Side-chain replacements in a minibinder against a DUF302 domain-containing protein

The target was a DUF302 domain-containing protein, with the sequence: MKYGILKETEYEFEEAIIKLNAELQKEGFGILMRIDLDEKFKAKLGIDFKKYTILGACNPKNAHKAILAEENVGLFLPCNVIVYEKGEKTVVAAIKPTIAMSSTENDAVYEIAKEIEESLKRAINSL

The starting minibinder was: GKARRAKHFGFVLKNGSKQLAAYAMARLLIKKFEDKDPDLVDLAEDLADDARDGEKLDEDDLERLAQMLRKNGMSEDRVQEVMEILRAAN

In silico complex, binder last:
């Protein structure tokens, strides 16, 4: 997909999150936040929705370098990673930092974004 | 558990990836046993709430959970994997 790195997995929903978390940790990412959108939709709108979670992933080393190169890059942090049910499968997808940060038009940021993106690809492809 | 079971649909993981793993494991157990063992589910719900809030998980509760998992036929290797994840948040 053009703006993300996506993989369909055979894992149960929460198991996919456990596995994703472990793979992201190997790449230096911590998960800073979790938003369960299906629960928010139910509580705020009364709508039943499929399990859909947004995670905020951050590699502090890369985040620090990116902010030093471009102070406003924090608008694109942390890297969003989504997990959602699709039939009997669980889908995992991460934002492509090279796409998200392209509007900065900053070559130093782009090189850092490539590094982050390769780390995300390794983690997701290992699921 | 705590009386504040108002839904926190988004939360900061102040204790990081270990907190996330413990929360996700508790949620997995709720789902796995929702039609099999209501006492286990009640305990896992309490653990999920504590993990969500970044609180330490009560060791007596964790030992009770391990016993319930064994009673439900979970292999000892899998029980130890589950407990390692939950205890790592502490």
């Amino acid at each position: 997909m053009k703006y993300g790195i996506l993989k369909e997995t055979e894992y149960e929903f929460e198991e996919a999150i456990i596995k994703l978390n472990a793979e992201l940790q190997k790449e230096g990412f911590g998960i800073l936040m979790r938003i369960d959108l299906d629960e928010k939709f139910k509580a705020k709108l009364g709508i039943d929705f499929k399990k859909y979670t947004i995670l905020g992933a951050c590699n502090p080393k890369n985040a620090h370098k990116a902010i030093l190169a471009e102070e406003n890059v924090g608008l694109f942090l942390p890297c969003n990673v989504i997990v959602y049910e699709k039939g009997e499968k669980t889908v995992v997808a991460a934002i492509k930092p090279t796409i998200a940060m392209s509007s900065t038009e900053n070559d130093a940021v782009y090189e850092i974004a490539k590094e982050i993106e390769e780390s995300l690809k390794r983690a997701i492809n290992s699921l | 558990g705590k009386a504040r079971r108002a839904k926190h649909f988004g939360f900061v993981l102040k204790n990081g990836s270990k907190q996330l793993a413990a929360y996700a494991m508790a949620r997995l157990l709720i789902k796995k046993f929702e039609d099999k063992d209501p006492d286990l589910v009640d305990l896992a719900e309490d653990l999920a709430d504590d993990a969500r809030d970044g609180e330490k998980l009560d060791e007596d509760d964790l030992e009770r959970l391990a016993q319930m998992l064994r009673k439900n036929g979970m292999s000892e290797d899998r029980v130890q994997e589950v407990m390692e994840i939950l205890r790592a948040a502490n």

Nothing here was measured; every structure and outcome is a computed prediction.

The first variant carried F9Y and V12T. The binder's loop residue Phe9 made a backbone hydrogen bond with target Asp36 and lay against Glu39, Lys40, Ala43 and Lys44, while Val12, on the binder's strand, grazed target Leu32 and Met33. Relative to the start, the pair was predicted to be neutral for binding. Tyr9 kept all but the Ala43 contact, and Thr12 stayed peripheral. The start remained the incumbent.

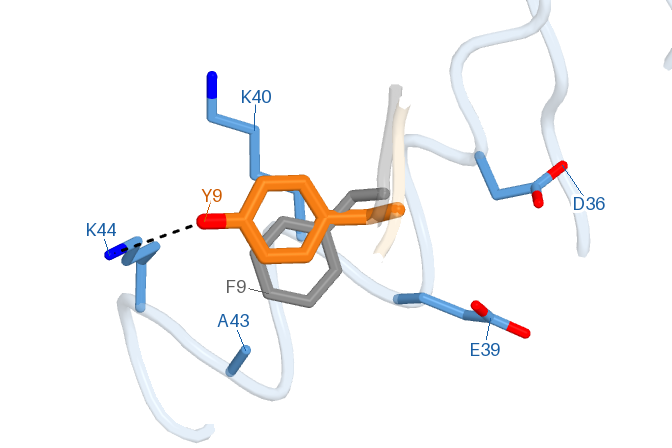
F9Y beside target Asp36, Glu39, Lys40, Ala43 and Lys44, with the old side chain gray, the new one orange and target residues blue. Only one of the repeated predictions is pictured each time, with dashes for its possible hydrogen bonds; the text goes by what most predictions agree on, which may be fewer bonds.

Next came S17L, A24W, M25Y and R27S, all in the binder's first helix. Ser17 hydrogen-bonded to target Asn21 and the Ile31 backbone, Ala24 and Met25 covered target Ile18, and Arg27 formed salt bridges with target Glu14 and Glu39. Predicted affinity fell far below the incumbent's. No reliable complex emerged, so lost polar bonds and aromatic crowding were only possible causes.

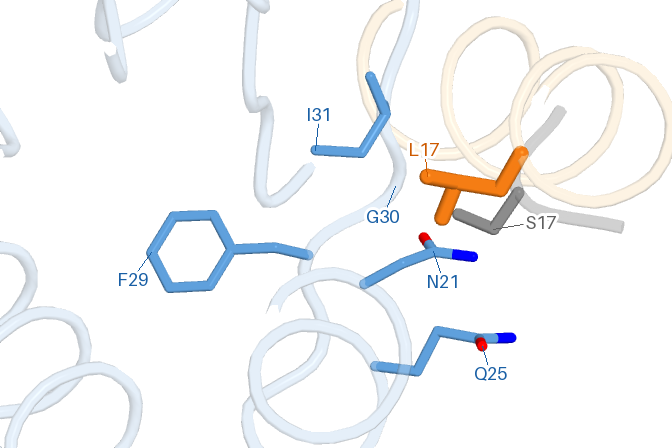
S17L, laid onto the earlier design's pose, near target Asn21, Gln25 and Ile31.

V12T was then paired with S17H, changing the peripheral valine and the serine bonded to target Asn21 and Ile31. There was reason to expect stronger binding, and both were carried forward. His17 kept the bonds to target Asn21, reached the Phe29 backbone and rested against Leu24, Gln25 and Ile31. Thr12 gained nothing, so the imidazole, offering both polar atoms and a flat face, was the likelier contributor.

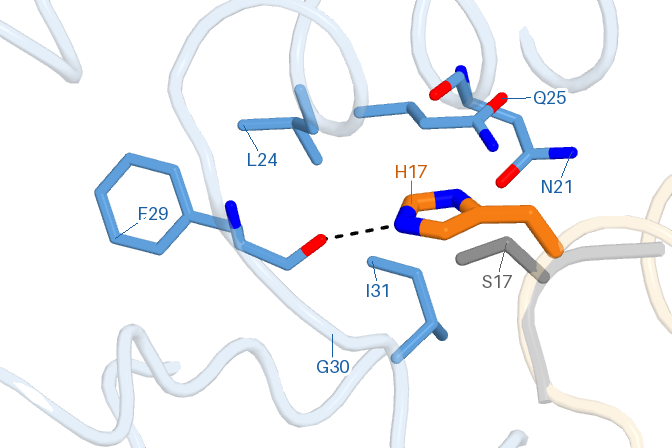
S17H among target Asn21, Leu24, Gln25, Phe29 and Ile31.

F9R and A24Y replaced the ring beside target Glu39, Lys40 and Ala43 and the alanine facing target Ile17 and Ile18. They were predicted to be highly detrimental. The binder could not be placed with confidence. As with tryptophan earlier, a large ring may not have fitted at position 24, though arginine near target Lys40 could also have hurt.

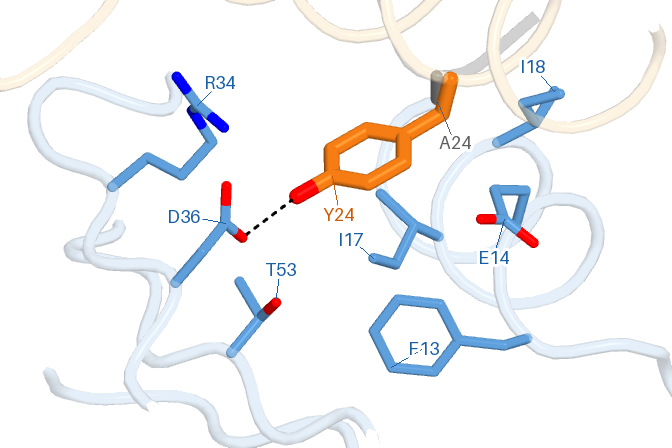
A24Y with target Glu14, Ile17, Ile18 and Arg34.

The next variant combined F9Y with G10A. Phe9 was bonded to the target's Asp36 backbone, and Gly10, on the strand, only brushed target Arg34 and Ile35. Computed affinity improved, and this became the incumbent. Ala10 settled against target Ile35, while Tyr9 added packing with target Asp36 and Lys44. Since F9Y had appeared in a neutral variant, the new methyl group probably mattered more.

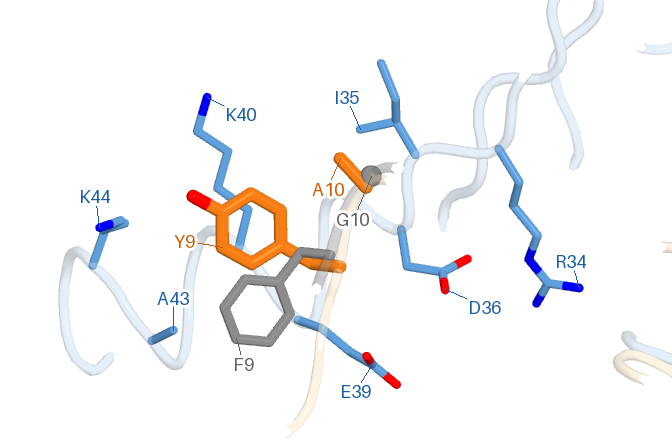
F9Y and G10A alongside target Arg34, Ile35, Asp36, Lys40 and Lys44.

Y9F and L20Y restored phenylalanine beside target Lys40 and replaced the first-helix leucine nestled among target Ile17, Asn21, Ile31 and Leu55. Much weaker binding was to be expected. No dependable pose was found. Phenylalanine had been tolerated at position 9, which suggested that Tyr20 was too large or polar for this mostly hydrophobic site.

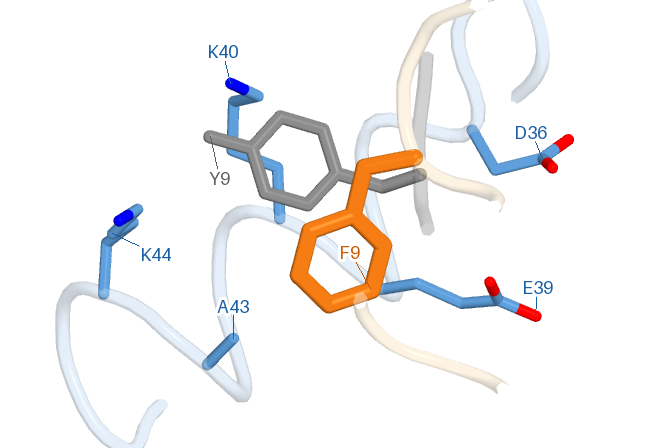
Y9F near target Asp36, Glu39, Lys40 and Lys44.

F11V and L13V shortened the residues whose backbones paired with target Arg34 and Leu32; Phe11 also leaned on that arginine, and Leu13 covered target Ile31 through Met33. The pair was predicted to be severely detrimental. The binding geometry was uncertain, but valines may have lacked the reach to support the strand pairing with side-chain packing.

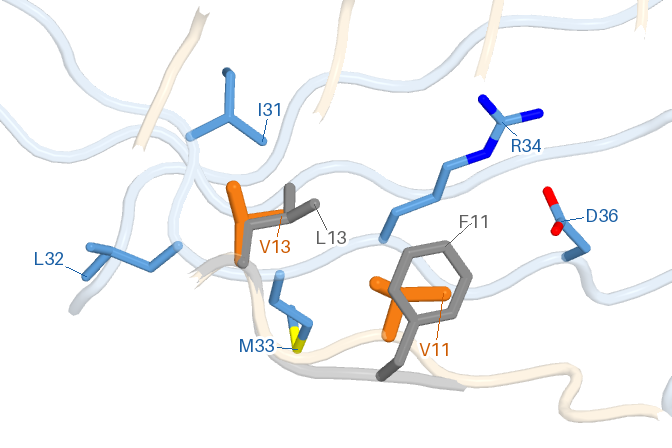
F11V and L13V opposite target Ile31, Leu32, Met33 and Arg34.

H17Y, L20A, L28V and R78G followed. His17 and Leu20 both met target Asn21 and Ile31, Leu28 touched target Glu14 and Glu15, and Arg78, in the fourth helix, formed a salt bridge with that Glu15. Modelled affinity dropped sharply. With no trustworthy pose, blame could not be assigned, although trimming Leu20 plausibly left a hydrophobic cavity.

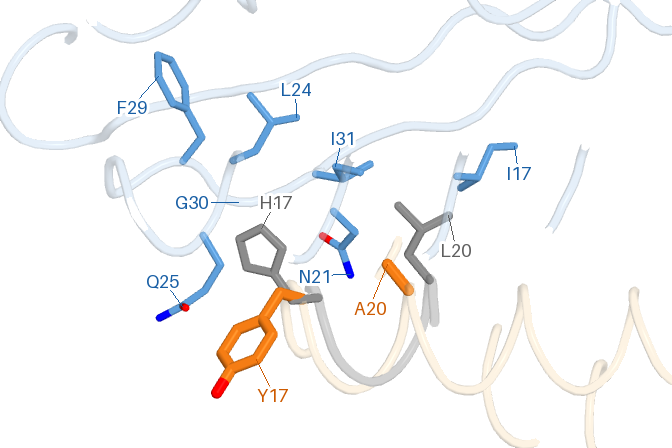
H17Y and L20A with target Ile17, Asn21, Gln25 and Ile31.

R27V and R78K replaced arginines that made salt bridges, the former with target Glu14, Asp36 and Glu39 and the latter with Glu15. There was reason to expect far weaker binding. Val27 merely touched target Glu14, Lys78 found no lasting partner, and Leu28 lost target Glu15. The vanished charge pairing probably outweighed any relief from repulsion by target Arg34 and Lys51.

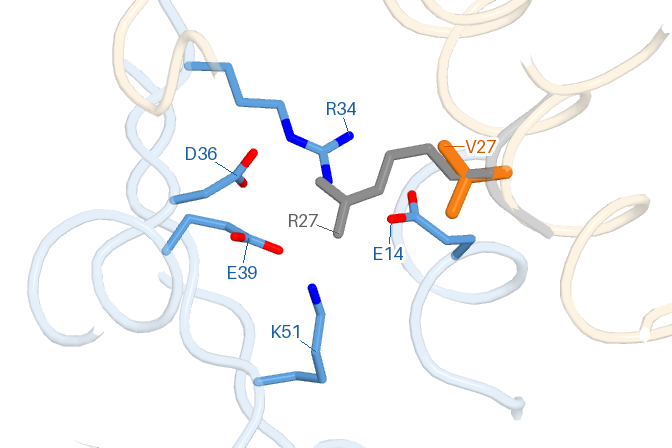
R27V amid target Glu14, Arg34, Asp36, Glu39 and Lys51.

Another variant brought N15G, A21N, L28Y and I85M. The binder's loop residue Asn15 had no stable contact, its Ala21 and Ile85 skimmed target Ile18, and Leu28 lay against target Glu14 and Glu15. The set was predicted to be beneficial and was carried forward. Binder Asn21 hydrogen-bonded to target Asn21, Tyr28 shifted to target Glu12, and Met85 reached target Ile18 from the fourth helix. Gly15 stayed unengaged, and Ala24 lost target Ile17. The added bond and packing may have helped, but no replacement was isolated.

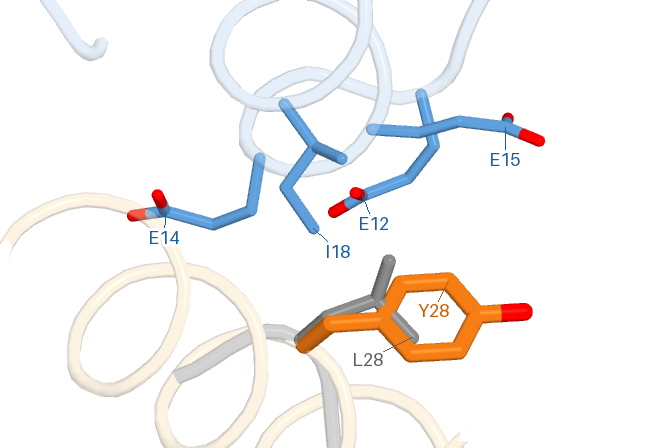
L28Y beside target Glu12, Glu14, Glu15 and Ile18.

Y23F and L57M changed a first-helix tyrosine resting on target Arg34 and a loop leucine with no persistent target contact. Predicted affinity rose, giving a new incumbent. Phe23 still rested on target Arg34 and Met57 remained out of contact, so the contacts did not explain the gain.

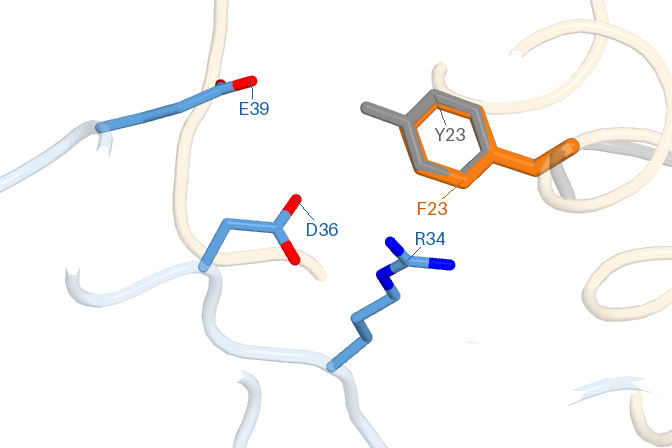
Y23F near target Arg34, Asp36 and Glu39.

Y9L, H17R, R27L and Y28N came together. Tyr9 lay along the target helix bearing Lys40, His17 bonded to target Asn21 and Phe29, Arg27 paired with target Asp36 and Glu39, and Tyr28 touched target Glu12. Binding was expected to be much weaker. No convincing complex formed, perhaps because several anchors were disturbed at once.

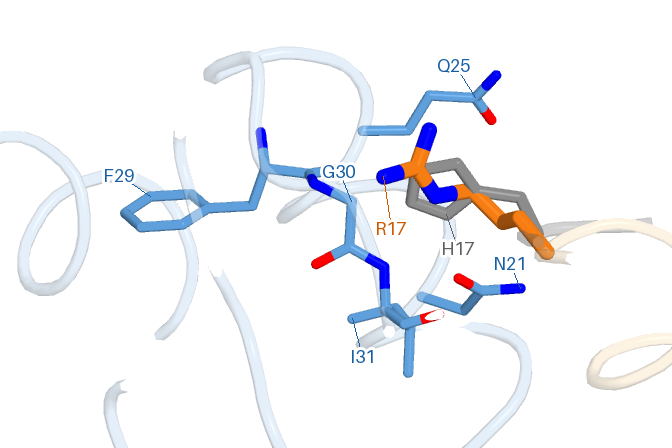
H17R, laid onto the earlier design's pose, near target Asn21, Gln25, Phe29 and Ile31.

Y9L and R27H again replaced the ring against target Glu39, Lys40, Ala43 and Lys44 and the arginine bridging target Asp36 and Glu39. They were predicted to be strongly detrimental relative to the incumbent. Leu9 kept its backbone bond but lost target Ala43 and Lys44, His27 made no salt bridge, and Tyr28 left target Glu12. Leucine presumably covered too little surface, while histidine, short and mostly uncharged, seemed a poor substitute for arginine.

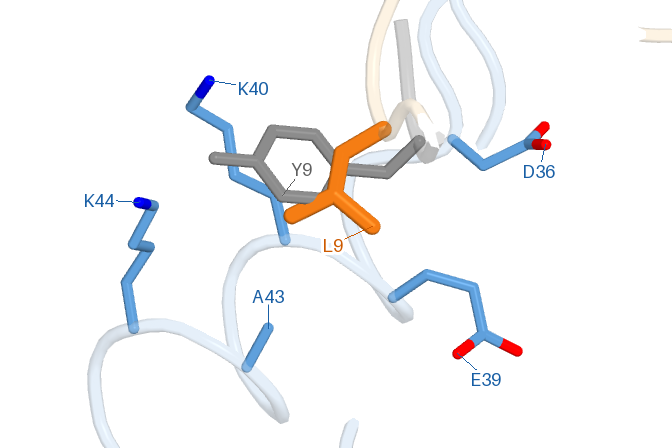
Y9L against target Glu39, Lys40, Ala43 and Lys44.

T12V, H17S, F23Y and D39E were tried next. Thr12 grazed target Leu32 and Met33, His17 spanned target Asn21, Gln25 and Phe29 through Ile31, Phe23 met target Arg34, and the binder's second-helix Asp39 had no regular target partner. Computed affinity was greatly diminished. Ser17 held only target Asn21, and Leu20 lost target Leu55. The other replacements left their contacts unchanged, making the smaller side chain at position 17 a likely part of the cause.

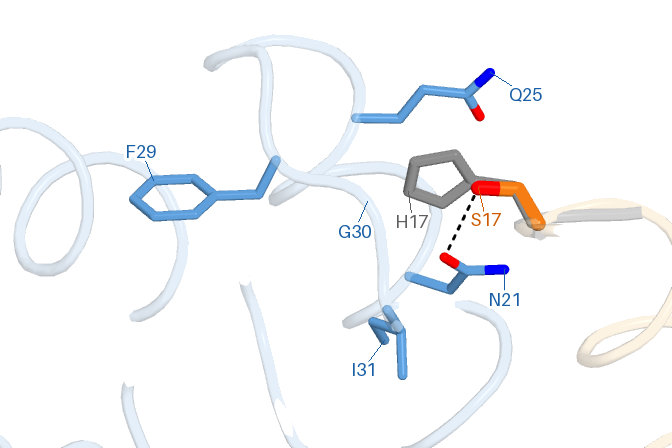
H17S with target Asn21, Gln25, Phe29, Gly30 and Ile31.

H17S and R27K altered that same histidine and the arginine paired with target Asp36 and Glu39. There was reason to expect weaker binding. Ser17 again held only target Asn21, and Leu20 lost target Leu55. Lys27 retained the bridge to target Glu39 but not Asp36, suggesting that arginine's broad guanidinium group spanned the acids better.

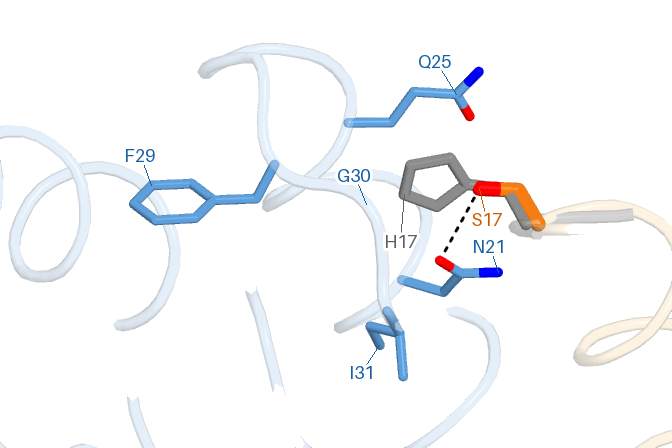
H17S beside target Asn21, Gln25 and Ile31.

H17S was also combined with just F23Y, changing the rings against target Ile31 and Arg34. The pair was predicted to be detrimental. The same losses appeared at binder positions 17 and 20, and Tyr23 kept target Arg34. Tyr28 gained target Glu14 and Arg78 bridged to target Glu15, apparently without compensating. The contacts did not clearly explain why the earlier variant that also had T12V and D39E fared worse still.

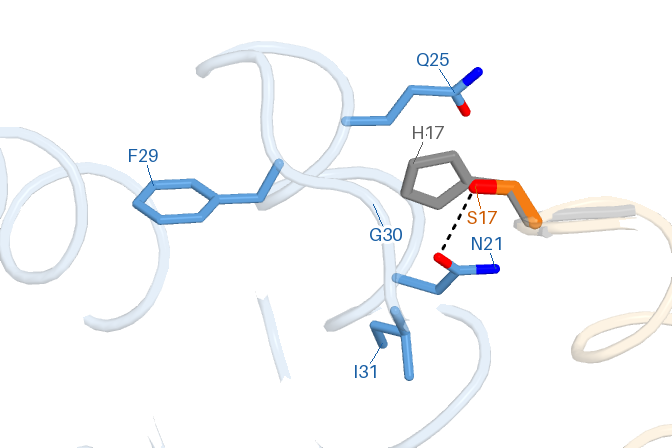
H17S facing target Asn21, Phe29 and Gly30.

A10G, H17S, F23Y and D42E changed those same rings, the alanine against target Ile35, and a second-helix aspartate with no lasting target contact. Predicted affinity fell steeply. Gly10 only brushed target Arg34 and Ile35, the losses at positions 17 and 20 recurred, and Glu42 stayed unengaged. The larger decline than with H17S and F23Y alone was consistent with a useful Ala10 methyl, though D42E could not be excluded.

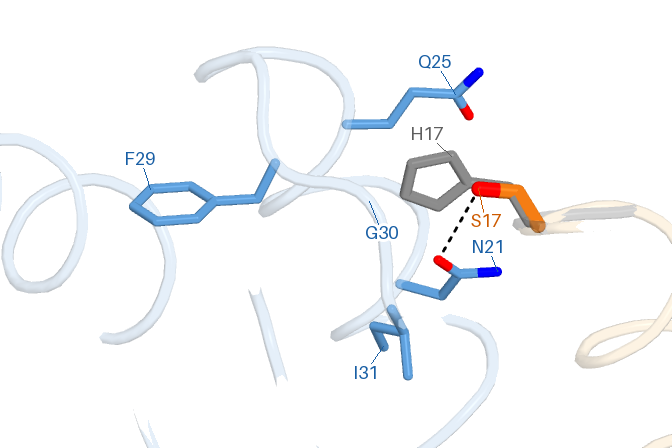
H17S near target Gln25, Phe29 and Ile31.

The best design was therefore the incumbent established by Y23F and L57M, which also carried F9Y, G10A, V12T, N15G, S17H, A21N, L28Y and I85M. It was predicted to bind far better than the start, through a confidently modelled interface. Its sequence was: GKARRAKHYAFTLKGGHKQLNAFAMARYLIKKFEDKDPDLVDLAEDLADDARDGEKMDEDDLERLAQMLRKNGMSEDRVQEVMEMLRAAN

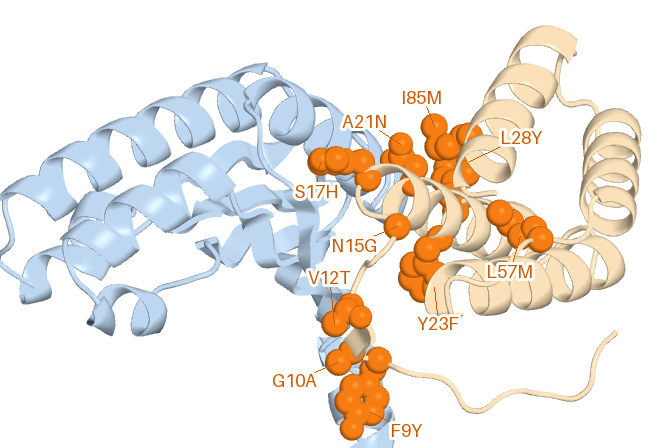
The whole final complex, with the target pale blue, the binder pale orange and side chains that differ from the start as orange spheres.

The predictions favored a binder whose backbone paired with target Asp36, Arg34 and Leu32 through positions 9, 11 and 13, with aromatic rings at 9 and 11, leucine at 13, and alanine at 10 against target Ile35. Along the first helix they favored histidine at 17 for target Asn21 and the Phe29 backbone, leucine at 20 for the hydrophobic patch, a small residue at 24, and arginine at 27 for the nearby target acids. Binder Asn21, Phe23, Tyr28 and Met85 accompanied gains, though none was tested alone. With the caveat that replacements always came in groups, the predictions argued against bulky aromatics at 20 or 24, shorter side chains in the pairing segment, a return to serine at 17, and loss of the positive charge at 27.